Antibody Fv variants against a Streptomyces peptidoglycan-binding domain-containing protein

The surface covered by this antibody Fv comprises two helical stretches and an intervening loop of a peptidoglycan-binding domain-containing protein from Streptomyces. All structures and binding effects are computed, not measured.

Target sequence: MPGEGEEEAVTLSLGSSGPEVRELQRRLEAVWAYHGRINGRFDEEVQEAVARYQSWRYVQDDPEGVYGPTTRRLLEENTPEV

Starting Fv sequences: VH: QVQLQESGPGLVKPSETLSLTCTVSGFLLDYDHFHWVRQAPGKGLEWLGVINYSGRTYYNTPFTSRLTISVDTSKNQFSLKLSSVTAADTAVYYCAREPLISEMHWGQGTLVTVSS VL: EIVLTQSPDFQSVTPKEKVTITCRASQSVYKYLHWYQQKPDQSPKLLIKHASTLASGIPSRFSGSGSGTDFTLTINSLEAEDAATYYCQQDFALPYTFGQGTKLEIK

Here is the predicted structure of the unmutated complex.
């Protein structure tokens, strides 16, 4: 069932695009997990950055390289001024 | 082609500040990361620190009290200052540009000797 | 800090032989391990990125393998121009770190 928790429409992964991906890129750069264009395209570089961050924080609830609810919560807590 | 060139005094007296500038030809992009790495004669490579596009820095732990990295985007330059130098700071200093993770572009290196 | 330990520190090798250099990380760096070649008076040159991907312009006699903590650089059929010092480097986490280097000489 969609809606069994957080905002499933904001889960981001390879192929996602838009302002939510630009925000993700900024947050990942702020923690040194990503450097590249802030262009709103979830490409392989963004996927690797998400996976790297997940490894740093021992995230197991979200698929590797997928910006899901747990990864989002931790990254947003880590980057409050973005 | 992106080229990087380190410049600065080749000789610095002990207790003074080592100051180097890296000039980037070609282009300086607003998503670049810029690194400094050094290598003492006959020794291995030692990563010093990085400055990212938002102006944030991260310094290797031994250097946190002595190292300053800065960028001047109007001149396509970034720089290193290392205070209170000793003979142990004698090294070839490299600047490097990282437009994508794991794609480091290195300058030619410049030898800085710390001696009275 | 992630410590990278290379083995051997030094190796003297006959041309056309296979050379193996290892790098062990003090904790997992996943695939974020890279290999550099440095000749005297030159900047380091990237050979292999992400453990096994050959960098642009690098001869196919170079290859890399491994993941996690144990990595290997292999030179198949060594050539005289391969005499150099080789470094592994990780960019999984800051600070970036290098192995201590492996100096390769020709017999």
């Amino acid at each position: 069932m969609p809606g069994e928790g957080e905002e499933e429409a904001v889960t981001l992964s390879l192929g996602s695009s838009g302002p939510e991906v630009r925000e993700l890129q900024r947050r990942l750069e702020a923690v040194w997990a990503y450097h590249g264009r802030i262009n709103g395209r979830f490409d392989e570089e963004v996927q690797e950055a998400v996976a790297r961050y997940q490894s740093w924080r021992y995230v197991q609830d979200d698929p590797e390289g997928v910006y899901g609810p747990t990864t989002r919560r931790l990254l947003e807590e880590n980057t409050p001024e973005v | 082609q992106v080229q990087l060139q380190e410049s600065g005094p080749g000789l610095v007296k002990p207790s003074e500040t080592l100051s180097l500038t890296c000039t980037v030809s070609g282009f300086l992009l607003d998503y670049d990361h810029f690194h400094w790495v050094r290598q003492a004669p006959g020794k291995g490579l030692e990563w010093l620190g990085v400055i990212n596009y938002s102006g944030r820095t991260y310094y290797n732990t031994p250097f946190t009290s002595r190292l300053t990295i800065s960028v001047d985007t109007s001149k396509n330059q970034f720089s290193l200052k290392l205070s209170s130098v000793t003979a142990a700071d004698t090294a070839v200093y490299y600047c490097a540009r990282e437009p994508l993770i794991s794609e480091m572009h290195w300058g030619q290196g410049t030898l800085v000797t710390v001696s009275s | 800090e992630i410590v990278l330990t290379q083995s051997p520190d030094f190796q003297s090798v006959t041309p056309k032989e296979k050379v193996t250099i290892t790098c062990r990380a003090s904790q997992s760096v996943y695939k974020y391990l890279h290999w550099y070649q440095q000749k005297p008076d030159q900047s380091p040159k990237l050979l292999i990125k992400h453990a096994s991907t050959l960098a642009s312009g690098i001869p196919s006699r170079f290859s890399g393998s491994g993941s996690g903590t144990d990595f290997t650089l292999t030179i198949n059929s060594l050539e005289a121009e391969d005499a150099a010092t080789y470094y592994c480097q990780q960019d999984f986490a800051l600070p970036y770190t290098f192995g201590q280097g492996t100096k390769l000489e020709i017999k």

Numbering is sequential along each chain. The heavy chain covers target Glu29 and Ala30 in one helix and the loop from Trp32 to Arg37, while the light chain mainly covers the helix bearing target Glu48, Arg52, Ser55 and Trp56. Each variant is made from and compared with the baseline, the best design so far.

Light-chain Phe92→Val alters a CDR-L3 residue that lies against target Arg52, Ser55 and Trp56 and hydrogen-bonds to Trp56 through its backbone. This variant is predicted to be a far weaker binder than the baseline. It cannot be placed reliably on the target, perhaps because valine is too short to cover the helix.

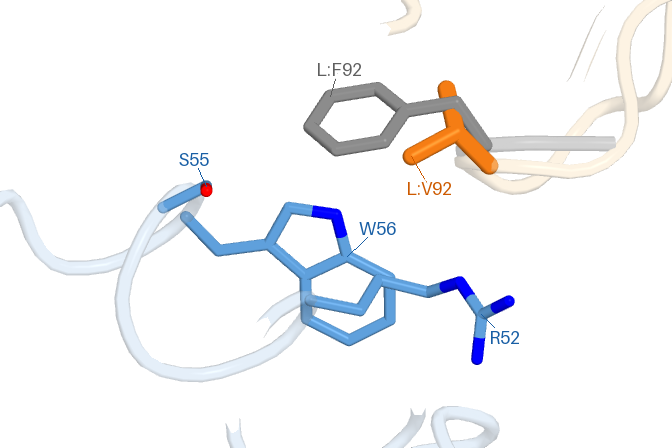
Light-chain Phe92→Val is overlaid on the baseline pose, with the old side chain gray, the new one orange and target Arg52, Ser55 and Trp56 blue. In every panel, a dashed line is a polar contact in that particular model; the text counts only contacts that most of the models share.

Heavy-chain His33→Arg replaces a CDR-H1 histidine that contacts target Trp32 and His35 and hydrogen-bonds to Glu29 and His35. Predicted binding is greatly enhanced, and the replacement is carried forward. Arginine still contacts both rings but now hydrogen-bonds to the target Trp32 backbone, while light-chain Tyr30 gains a bond to target Ser55. The long side chain probably suits a site offering both aromatic surfaces and backbone carbonyls.

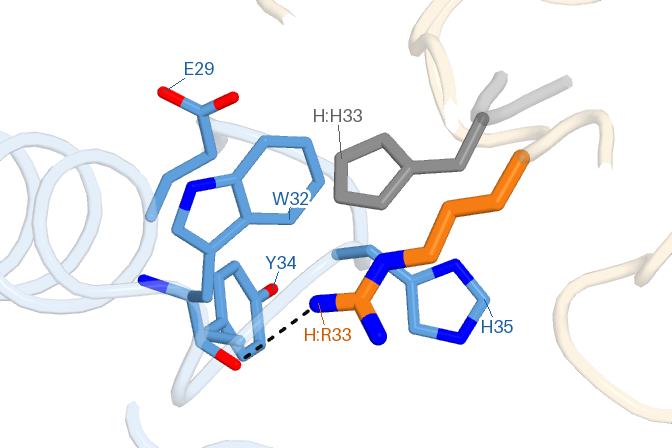
Heavy-chain His33→Arg is shown with target Glu29, Trp32, Tyr34 and His35.

Heavy-chain Tyr31→Leu changes a CDR-H1 residue that covers target Gly36 and Arg37, hydrogen-bonding to Arg37 and, through its backbone, to His35. The variant is expected to perform worse than the baseline. Leucine keeps the packing but neither hydrogen bond, and a new salt bridge from heavy-chain Asp30 to target Arg37 apparently does not compensate.

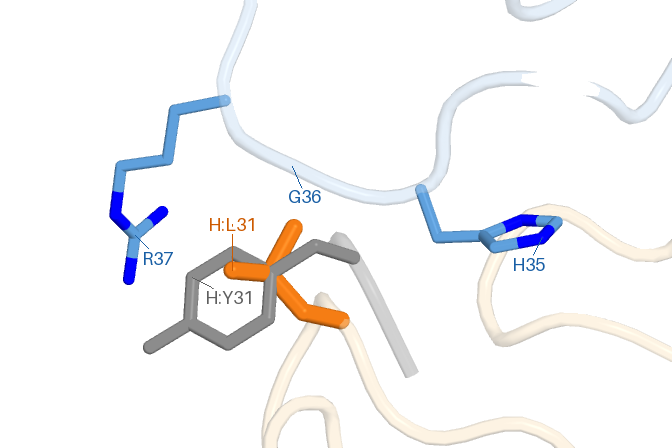
Heavy-chain Tyr31→Leu is shown with target His35, Gly36 and Arg37.

Light-chain Phe92→Gln puts an amide in place of the ring, which now rests on target Arg52 and Trp56. The modelled variant is a much weaker binder than the baseline. No dependable binding arrangement emerges, suggesting that a flexible polar group substitutes poorly for an aromatic face.

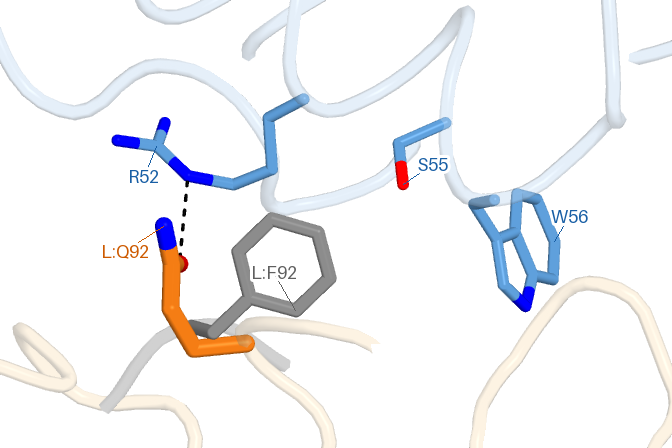
Light-chain Phe92→Gln is shown with target Arg52, Ser55 and Trp56.

Heavy-chain Leu100→Ser shortens a CDR-H3 side chain that contacts target Gly36. Computed binding is enhanced, and this variant becomes the baseline. Serine only grazes target His35, but heavy-chain Arg56 gains a salt bridge to target Glu29 and a hydrogen bond to its backbone, while heavy-chain Tyr31 loses its bond to target Arg37. Removing bulk may let the neighboring loops settle more favorably.

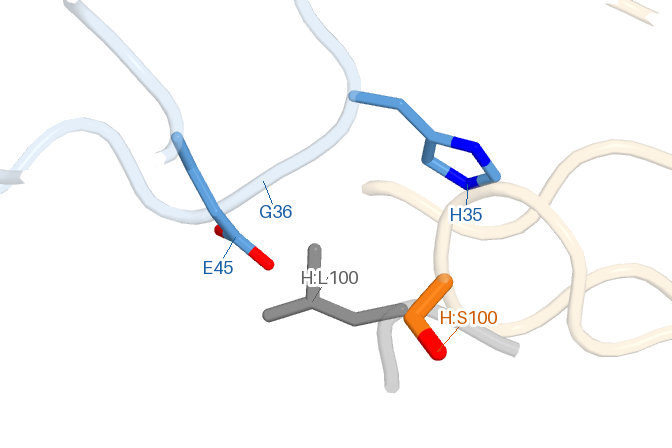
Heavy-chain Leu100→Ser is shown with target His35, Gly36 and Glu45.

Heavy-chain Thr57→Trp enlarges a CDR-H2 residue in marginal contact with target Trp32. The variant is predicted to perform far worse than the baseline. Tryptophan makes equally little contact, so the interface contacts do not explain the result.

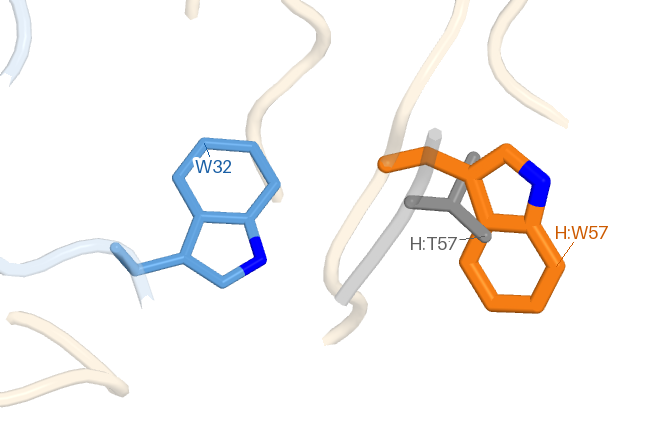
Heavy-chain Thr57→Trp is shown with target Trp32.

Heavy-chain Val50→Met lengthens a CDR-H2 side chain that sits against target Trp32. This variant is expected to be a far weaker binder than the baseline. Its position on the target is uncertain, and methionine may crowd the space that receives the indole ring.

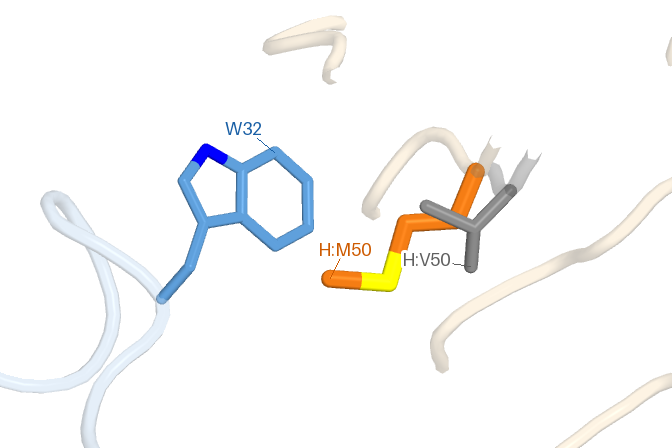
Heavy-chain Val50→Met is shown with target Trp32.

Heavy-chain Tyr31→Lys exchanges the ring over target Gly36 and Arg37 for a cationic chain. Predicted binding is greatly diminished. Lysine retains the backbone hydrogen bond to target His35 but loses the packing that leucine preserves. That loss, possibly with repulsion from target Arg37, may account for the large penalty.

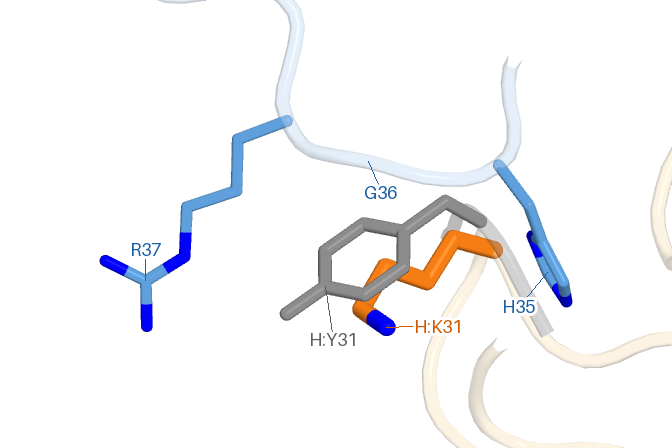
Heavy-chain Tyr31→Lys is shown with target His35, Gly36 and Arg37.

Heavy-chain Asp32→Asn neutralizes a CDR-H1 residue that only brushes target His35. The modelled variant performs much worse than the baseline. Asparagine has no consistent target contact, a change too small to explain the outcome.

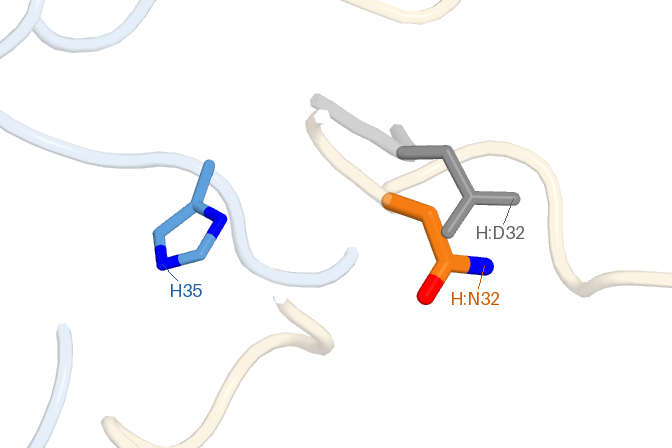
Heavy-chain Asp32→Asn is shown with target His35.

Heavy-chain Asp32→Ser places a small hydroxyl side chain at the same position, on the fringe of target His35. This variant is computed to be a far weaker binder than the baseline. Serine likewise makes no lasting contact. Both replacements remove the carboxylate, which may support the shape of the antibody loop or its charge balance.

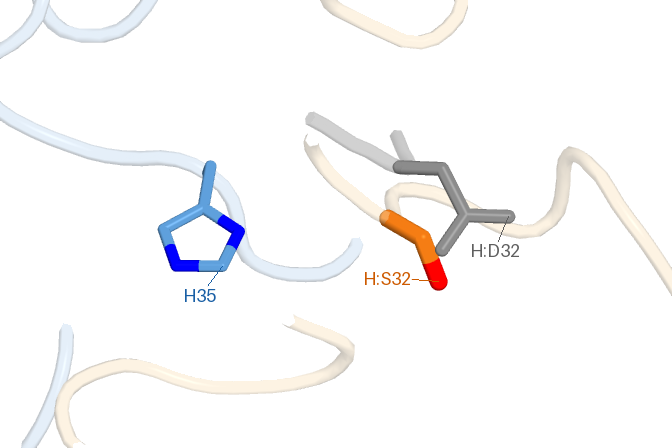
Heavy-chain Asp32→Ser is shown with target His35.

Heavy-chain Asn52→Val replaces a CDR-H2 amide that hydrogen-bonds to target Glu29 and flanks Trp32. Predicted binding is sharply diminished. The complex cannot be modelled with confidence, plausibly because the branched, nonpolar side chain offers the glutamate no hydrogen-bond donor.

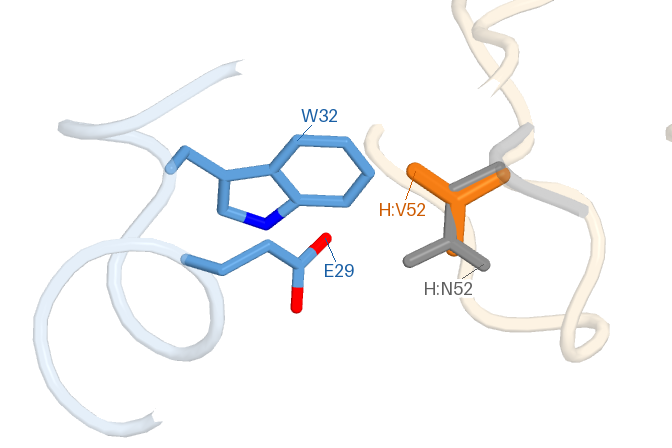
Heavy-chain Asn52→Val is overlaid on the baseline pose with target Glu29 and Trp32.

Light-chain Phe92→Glu introduces an acid where the ring meets target Arg52 and Trp56. The variant is expected to perform far worse than the baseline. Glutamate forms a salt bridge with target Arg52 and a hydrogen bond to Trp56, but loses the backbone bond to the former and the packing against the latter. Together with valine and glutamine, this suggests that a broad nonpolar face matters more here than charge pairing.

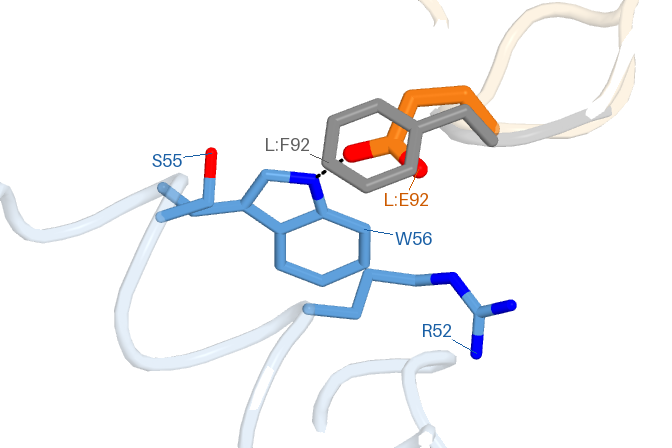
Light-chain Phe92→Glu is shown with target Arg52, Ser55 and Trp56.

Heavy-chain Tyr58→Asp changes a CDR-H2 aromatic residue that leans on target Trp32. This variant is predicted to be a much weaker binder than the baseline. Its binding orientation is unresolved. Aspartate probably removes one wall of the tryptophan pocket and puts charge beside a nonpolar surface.

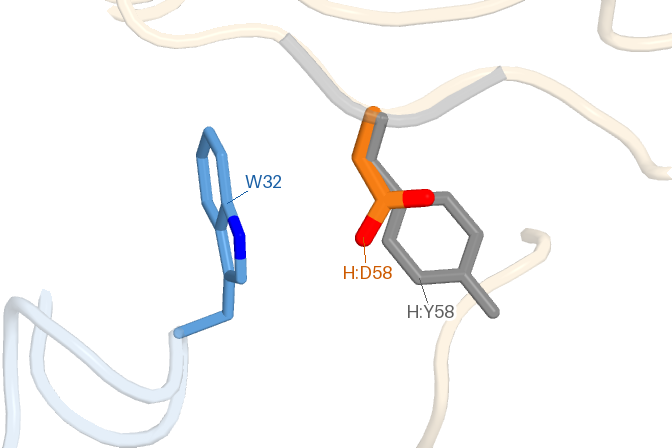
Heavy-chain Tyr58→Asp is overlaid on the baseline pose with target Trp32.

Heavy-chain Arg33→Tyr replaces the arginine that contacts target Trp32 and His35 and now hydrogen-bonds to the Tyr34 backbone. Computed binding is greatly diminished. Tyrosine keeps these contacts and adds a bond to target Glu29, although light-chain Tyr32 loses one to target Glu48. The contacts hardly explain so large an effect, but arginine also outranks histidine, so its charge or flexibility may matter.

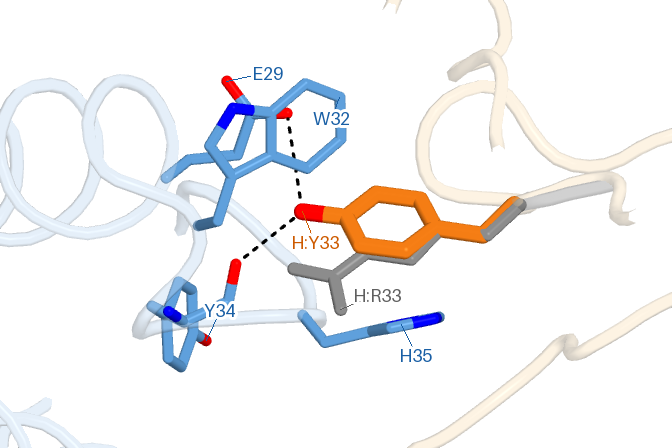
Heavy-chain Arg33→Tyr is shown with target Glu29, Trp32, Tyr34 and His35.

Heavy-chain Ile101→Ser alters a CDR-H3 residue that has only slight contact with target His35 in the baseline. The variant is predicted to perform better and is carried forward. The serine backbone hydrogen-bonds to target His35, while heavy-chain Arg56 loses its bonds to the backbones of target Glu29 and Ala30. A smaller side chain may ease the approach of the main chain to the histidine.

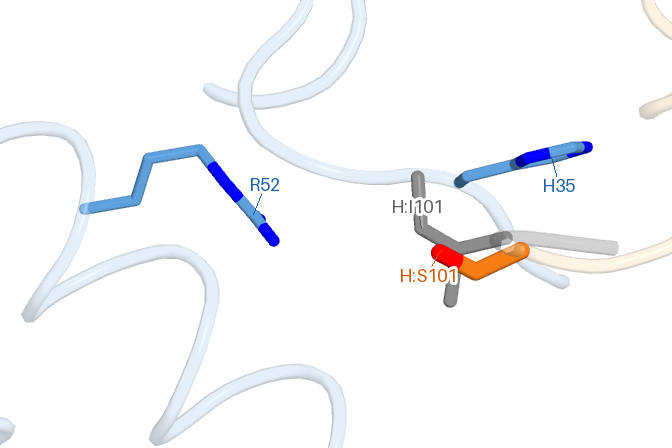
Heavy-chain Ile101→Ser is shown with target His35 and Arg52.

Heavy-chain Val50→Ile adds one carbon to the side chain against target Trp32. The modelled variant is a weaker binder than the baseline. Isoleucine maintains that contact, but heavy-chain Tyr31 and Glu98 lose their backbone bonds to target His35, even as heavy-chain Arg33 gains a bond to it. As with methionine, the extra volume may disturb the seating of the target loop.

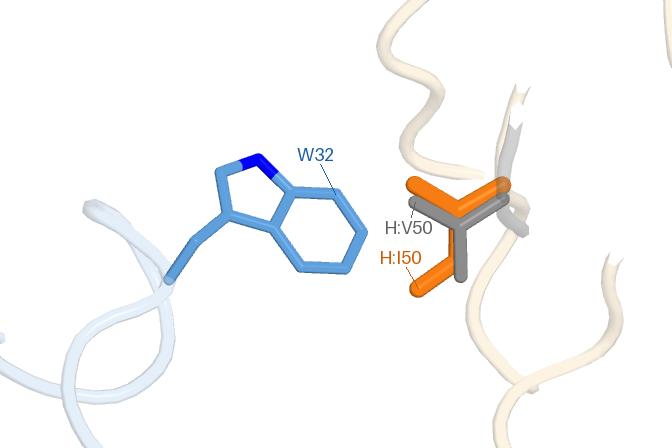
Heavy-chain Val50→Ile is shown with target Trp32.

The best design of the series carries heavy-chain His33→Arg + Leu100→Ser + Ile101→Ser. It is predicted to bind far better than the starting Fv, and its interface is modelled with confidence.

Final Fv sequences: VH: QVQLQESGPGLVKPSETLSLTCTVSGFLLDYDRFHWVRQAPGKGLEWLGVINYSGRTYYNTPFTSRLTISVDTSKNQFSLKLSSVTAADTAVYYCAREPSSSEMHWGQGTLVTVSS VL: EIVLTQSPDFQSVTPKEKVTITCRASQSVYKYLHWYQQKPDQSPKLLIKHASTLASGIPSRFSGSGSGTDFTLTINSLEAEDAATYYCQQDFALPYTFGQGTKLEIK

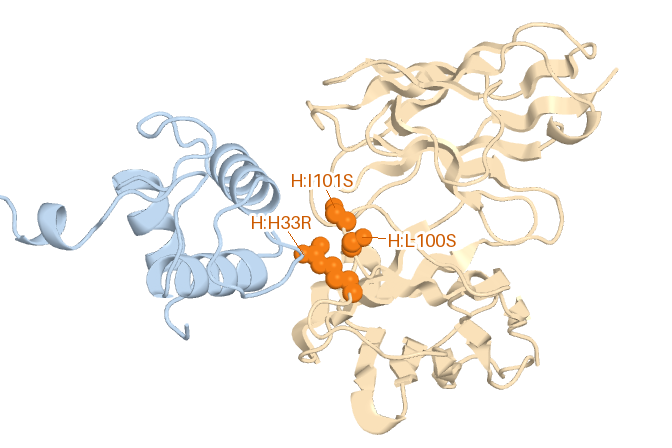
The whole final complex is shown with the target pale blue, the Fv pale orange and the side chains that differ from the start as orange spheres.

The predictions favor a binder that fits closely around target Trp32 and His35. On the heavy chain, the tryptophan is best served by compact Val50, aromatic Tyr58 and the amide of Asn52, which also bonds to target Glu29. Heavy-chain Arg33 spans both target rings and bonds to the loop backbone, and the ring of heavy-chain Tyr31 covers target Gly36 and Arg37. Small polar serines are preferred at heavy-chain positions 100 and 101, as is aspartate at heavy-chain position 32 despite its minimal contact. On the second helix, light-chain Phe92 supplies the favored aromatic face for target Arg52 and Trp56. Salt bridges from heavy-chain Arg56 to target Glu29 and from light-chain Lys31 to target Glu48 are also modelled, but no variant tests them.

The predictions disfavor extra bulk at heavy-chain positions 50 and 57, valine at heavy-chain position 52, loss of charge at heavy-chain positions 32 and 33, and removal of the rings at heavy-chain positions 31 and 58 or light-chain position 92, even when a new salt bridge forms in exchange.